The MGS-like domain of the carbamoyl phosphate synthase large chain from Limosilactobacillus reuteri subsp. reuteri posed a mixed chemical problem. Its helices placed aliphatic side chains beside charged and amide groups, so a binder had to cover nonpolar surface while satisfying polar neighbours. The structures and binding outcomes described here were all computed, and none was measured.

Target sequence: IQVPNDGKILFTIENGDEKEVLPLAKRFAQIGYQVFTTPQTASHFKDNGIHIHQEISNIDELNCLLKAGQIDLVINTMRHDYEQDSLGFQIRQSTIAQNVPLMTSLDTVNALLRVKEDQSLEAITIK

Starting nanobody sequence: QVQLQESGGGLVQAGGSLRLSCAASGNVDNIFIMGWYRQAPGKERELVASINYSGSTIYADSVKGRFTISRDNAKNTVYLQMNSLKPEDTAVYYCAAVGAIYSESTGYRPVKRLYWGQGTQVTVSS

Predicted structure:
């Protein structure tokens, strides 16, 4: 599964994870990614100066975006093993059903970010 | 906009060392690459070293092993430690930065901008 070097990333973050995720989200935005969020995640990001391209209001809106290929990666830290009808579970199921990359580990997210930062360094010619 | 201020240039004997600094100010939140270029008299400006936010670097072949680039992300400052200096390192050294600009006028799409400092003279005498 390929993640483009710039693109659209949906952040769906469990309360309490914002300290770890905010620096990562800011760095993705710095290298050219557009940030999408759910309303819960949006409040955390806005308070910390991260520009949000679009706030996704409900799961139906998300499904439309996923089916249209408008989300390139979903980063989801909401726990999935507690409730089958939870928002986190629905987001994961919809993302998988549309073959959009899904990451639930911040260690994996950090590793991807470093690769994309290195690719940006190689691709940009400073003359 | 972004302003870059270099410091640390000067005159040094061959084999000596200098450390250049460059502080970025203004709209620095969107800077993701910083680096150093140099221009000797009669030559084109050339890359010396660059560094991204995570610390990965690129060096010109002519300076590998002698020069070290580093950055302090909290201060938006990049450093160039220049060791084992040679007369051919004599040049004006320019700080450079790449930032992503997005606003209503760009349709909130990132547009990359290259910024230059005013330059600092490094002279290596034999």

Residues are numbered sequentially along each chain, without an antibody numbering scheme. All mutations were in the binder.

## Round 1

D29→R with I33→T, both in CDR1, was expected to reduce affinity sharply. Binder D29 had formed a salt bridge with target K26, while I33 had rested against target L121 and I124. The variant could not be placed reliably. Charge repulsion or lost hydrophobic cover could have been responsible, and the starting design remained the running best.

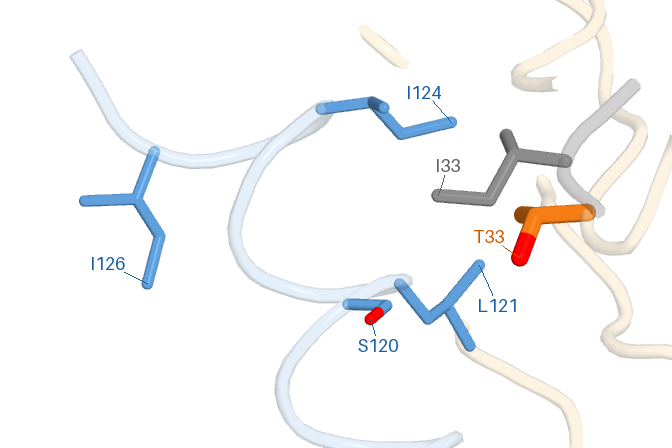
I33→T near target L121 and I124, with the old side chain gray, the new one orange and target residues blue. Here and below, any dashes link polar atoms that lie close in one sampled model; the discussion ignores those that don't recur across predictions.

## Round 2

S50→T in CDR2 was expected to enhance affinity and was carried forward. Serine had only grazed target L121, whereas threonine lay against target T125 and hydrogen-bonded to it. Binder L47 also gained contact with target K127. The added methyl group probably filled space while orienting the hydroxyl.

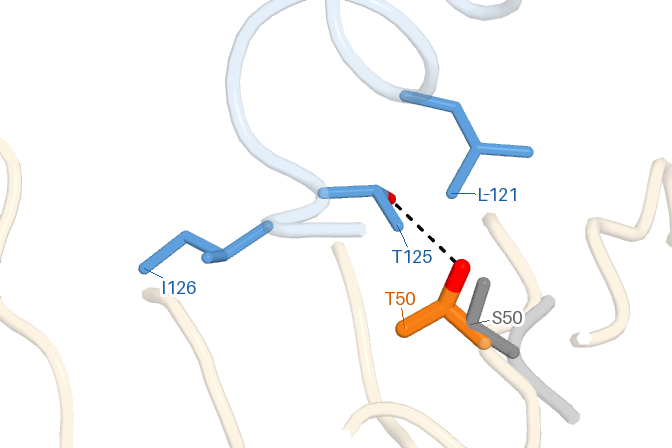
S50→T beside target L121, T125 and I126.

## Round 3

Together, S54→T, T57→S and P110→T were expected to reduce affinity greatly and were discarded. Binder S54 and T57 had made marginal contacts, but P110 had sat against target G32 and Q34. Losing proline's rigidity may have loosened CDR3, although no dependable complex emerged to support this.

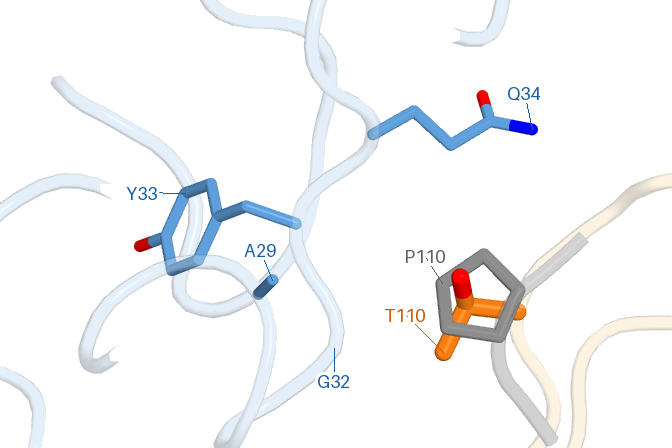
P110→T near target G32, Y33 and Q34.

## Round 4

Y53→N with Y108→G was expected to enhance affinity and became the running best. Binder position 53 exchanged packing against target R27 for a hydrogen bond to target Q30. Position 108 gave up its packing on target H51, but the neighbouring G107 backbone bonded to target Q34 and H53, and binder R109 to the target D6 backbone. Glycine may have let CDR3 settle differently, though neither mutation was tested alone.

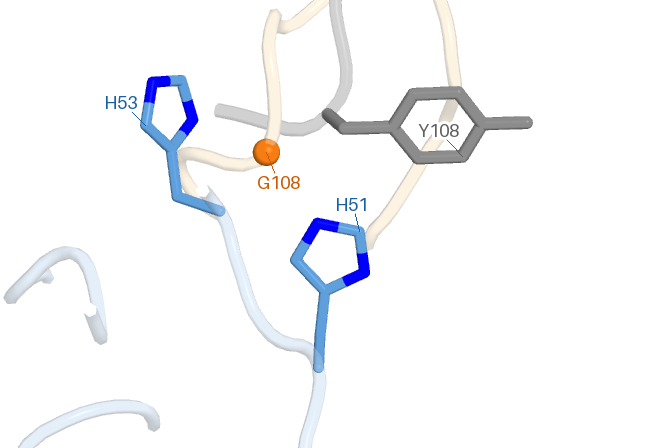
Y108→G beside target H51 and H53.

## Round 5

The combination of N53→Y, A100→T and L114→I was expected to enhance affinity, and all three were kept. The restored tyrosine again leaned on target R27. Where alanine had simply touched target Q30, T100 hydrogen-bonded to its backbone, while I114 made no persistent contact. Binder Y102 gained a bond to the target Y33 backbone and P110 met target Q34, although the G107 and R109 bonds disappeared. The new hydroxyl plausibly helped, but its share was not isolated.

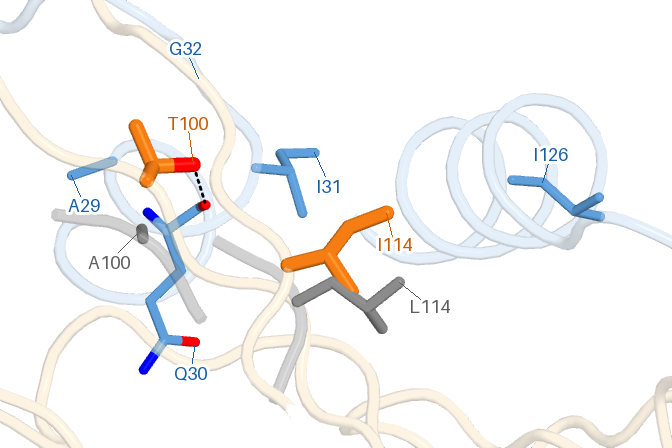
A100→T and L114→I with target Q30, I31 and I126.

## Round 6

On its own, I31→E was expected to reduce affinity severely, and it was rejected. Binder I31 had only brushed target Q30, and the variant had no trustworthy pose, so contacts did not explain the loss. One possibility was the cost of bringing a carboxylate into a partly enclosed space near target E117.

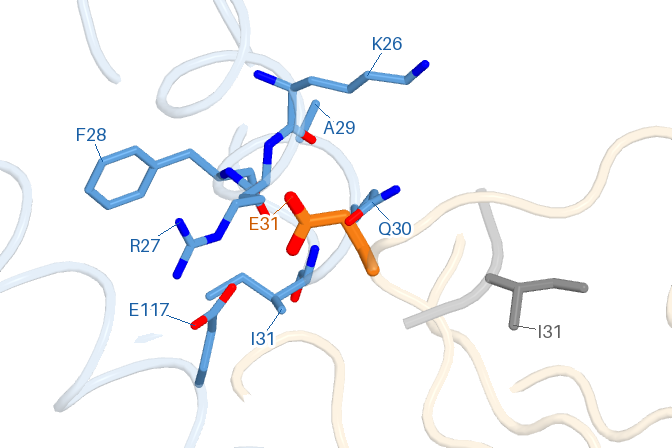
I31→E laid onto the earlier design's pose, near target R27, Q30 and E117.

## Round 7

Y53→S, T100→I and R109→K were jointly expected to reduce affinity by a wide margin and were dropped. No reliable arrangement was found. The mutations removed the ring lying on target R27 and the hydroxyl available to the target Q30 backbone, either of which might have mattered. Binder R109 had scarcely reached target Q34.

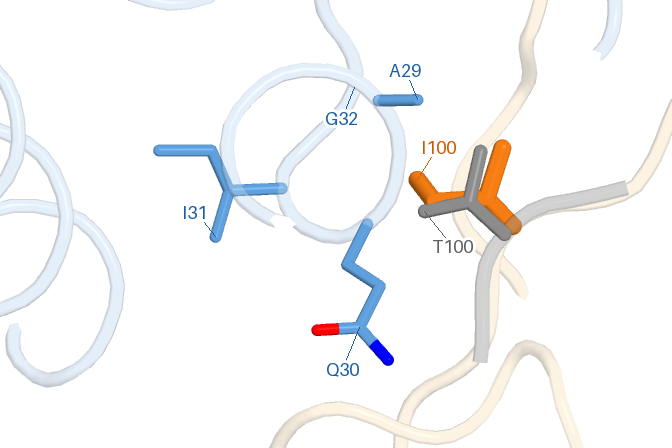
T100→I beside target A29, Q30, I31 and G32.

## Round 8

T50→S, N52→T and T100→V were expected to reduce affinity steeply, leaving the running best unchanged. All three original residues had made hydrogen bonds: T50 to target T125, N52 to target E117 and D118, and T100 to target Q30. The variant's placement was uncertain, but these modest substitutions may have disturbed several polar anchors at once. Valine, for example, matches threonine's shape but lacks its hydroxyl.

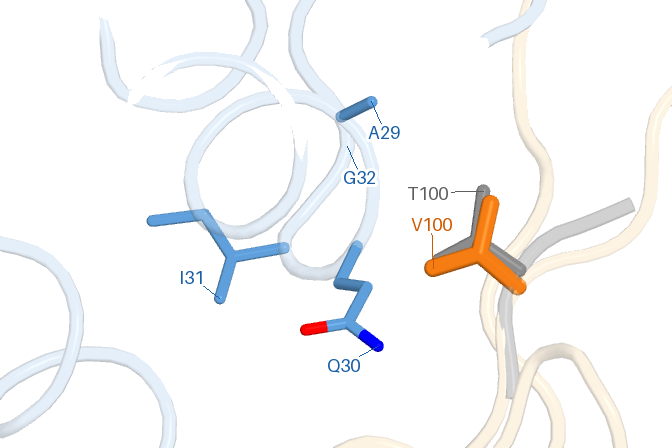
T100→V beside target A29, Q30, I31 and G32.

## Round 9

S54→W with I58→M was expected to reduce affinity strongly and was not retained. Tryptophan reached target R114 and E117, hydrogen-bonding to the latter, and methionine preserved isoleucine's contacts with target L121, E122 and T125. However, binder Y37 lost its bond to the target I126 backbone, and L47 lost contact with target K127. Extra bulk in CDR2 may have shifted the framework away from the target's tail.

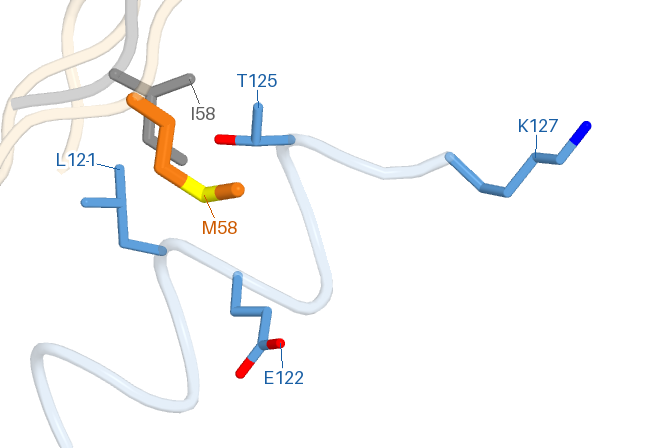
I58→M among target L121, E122, T125 and K127.

## Round 10

Combining F32→N, N52→S and I58→K was expected to reduce affinity greatly, and the set was discarded. Binder N32 gained hydrogen bonds to target Q30 and E117. The shorter S52, however, lost the bonds to target E117 and D118, and K58 kept only target L121 of isoleucine's three partners. Binder T50 and L47 also lost interactions with the tail. Weaker CDR2 anchoring was a plausible cause.

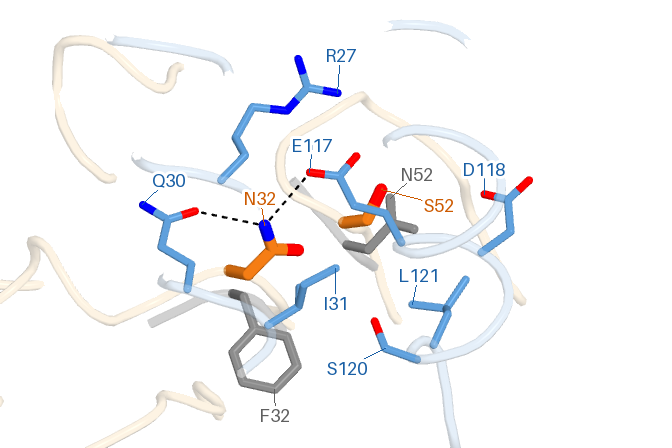
F32→N and N52→S near target Q30, E117, D118 and L121.

## Round 11

G108→H was expected to leave affinity essentially unchanged, so glycine stayed. Histidine settled against target H51, whereas glycine had only skimmed target Q34 and H53. The added contact apparently brought little net benefit.

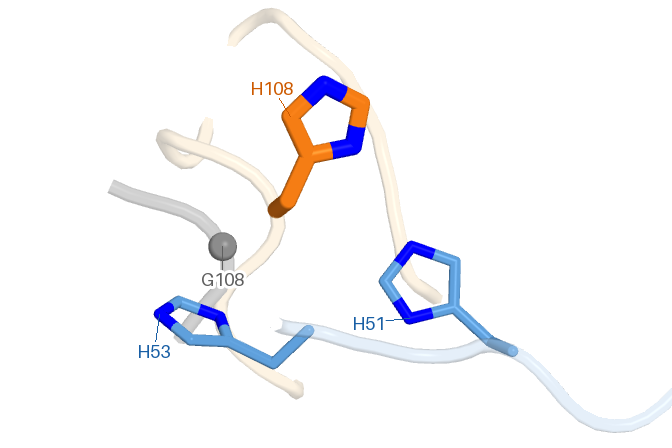
G108→H beside target H51 and H53.

## Round 12

The pair G107→P and K112→L was expected to reduce affinity and was set aside. Leucine maintained lysine's packing against target I124, but proline had no stable target contact, and binder P110 lost its contact with target Q34. Proline may have restricted a backbone conformation that CDR3 needed.

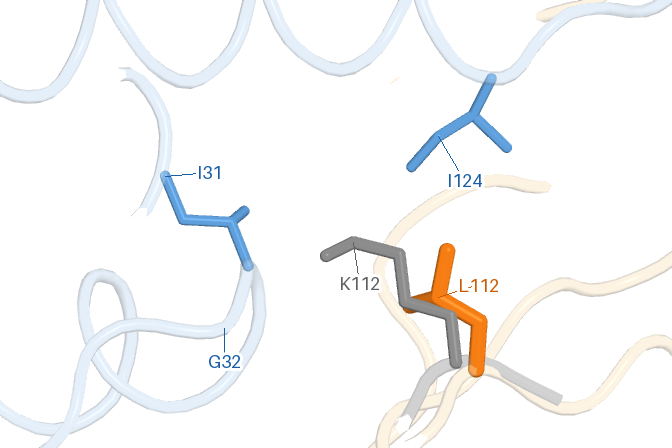
K112→L near target I31, G32 and I124.

## Round 13

F32→N with Y102→M was expected to enhance affinity and became the running best. Phenylalanine had covered target Q30, I31 and I124. Asparagine kept the first two contacts and hydrogen-bonded to target Q30 and E117, suiting this polar edge. M102 traded tyrosine's bonds to the target A29 and Y33 backbone for packing across target A29, Y33, Q34 and H51, plus a backbone bond to H51. Binder I31 and K112 gained bonds to target Q30 and I31, respectively. Neither mutation was isolated, but the result suggested that the loss in round 10 had depended on the accompanying CDR2 mutations.

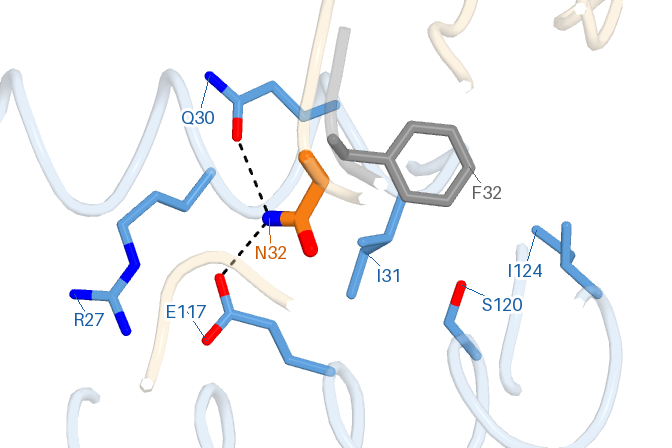
F32→N among target Q30, I31, E117 and I124.

## Round 14

N32→H was expected to reduce affinity, so asparagine was retained. Histidine still lay against target Q30 and I31 and bonded to the Q30 backbone, but no longer engaged target E117. The backbone bonds from binder I31 and M102 were also lost. The ring probably could not reproduce the smaller amide's geometry.

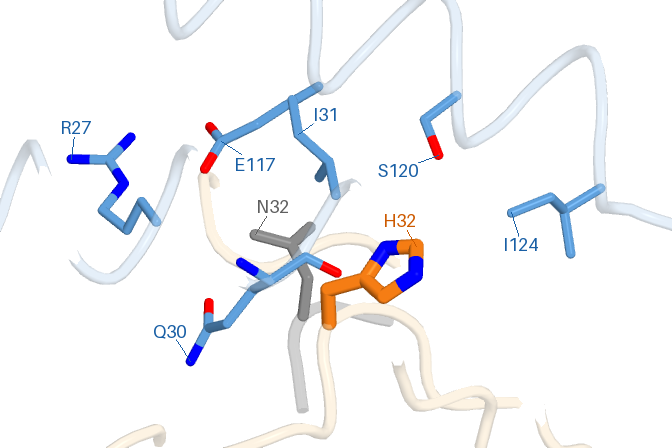
N32→H among target Q30, I31 and E117.

## Round 15

Lengthening the amide through N32→Q was expected to reduce affinity, and the mutation was not kept. Glutamine bonded to target S120 and the Q30 backbone and reached target I124, but lost target E117. Binder N52 and S54 each lost an interaction with that glutamate too, and binder I31 lost its bond to target Q30. One extra methylene apparently put the amide out of register.

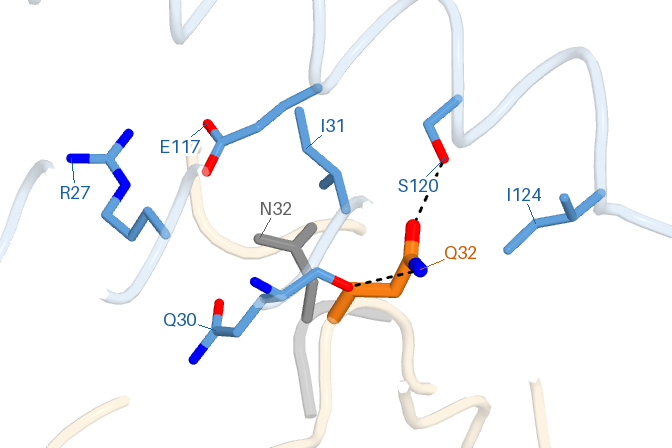
N32→Q among target Q30, E117, S120 and I124.

## The resulting design

The overall best came from round 13 and was predicted to bind far more strongly than the starting nanobody. It carried F32→N, S50→T, A100→T, Y102→M, Y108→G and L114→I.

Final sequence: QVQLQESGGGLVQAGGSLRLSCAASGNVDNINIMGWYRQAPGKERELVATINYSGSTIYADSVKGRFTISRDNAKNTVYLQMNSLKPEDTAVYYCAAVGTIMSESTGGRPVKRIYWGQGTQVTVSS

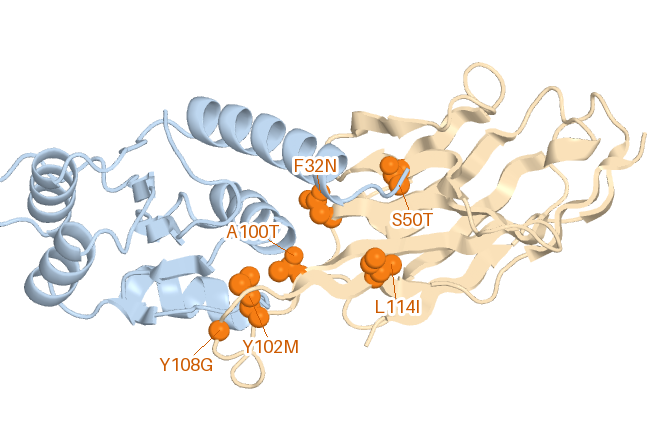
The whole final complex, with the target pale blue, the binder pale orange and side chains that differ from the start as orange spheres.

The predictions favored compact polar side chains at the binder's hydrogen-bonding positions: N32 between target Q30 and E117, T50 at target T125, N52 at target E117 and D118, and T100 at the target Q30 backbone. Single mutations supported threonine over serine at position 50, and asparagine over histidine or glutamine at 32. Most other preferences rested on grouped mutations and modelled contacts.

Around these anchors, the favored design covered target L121 and I124 with aliphatic I33, I58 and V98, laid Y53 on target R27, and fitted flexible M102 beside target H51. Acidic D29 paired with target K26, while framework Y37 and L47 held the target's tail. The predictions disfavored glutamate at binder position 31, along with combinations that stripped polar anchors, enlarged CDR2 side chains, or added or removed a CDR3 proline. New local contacts did not ensure higher predicted affinity when contacts elsewhere were lost.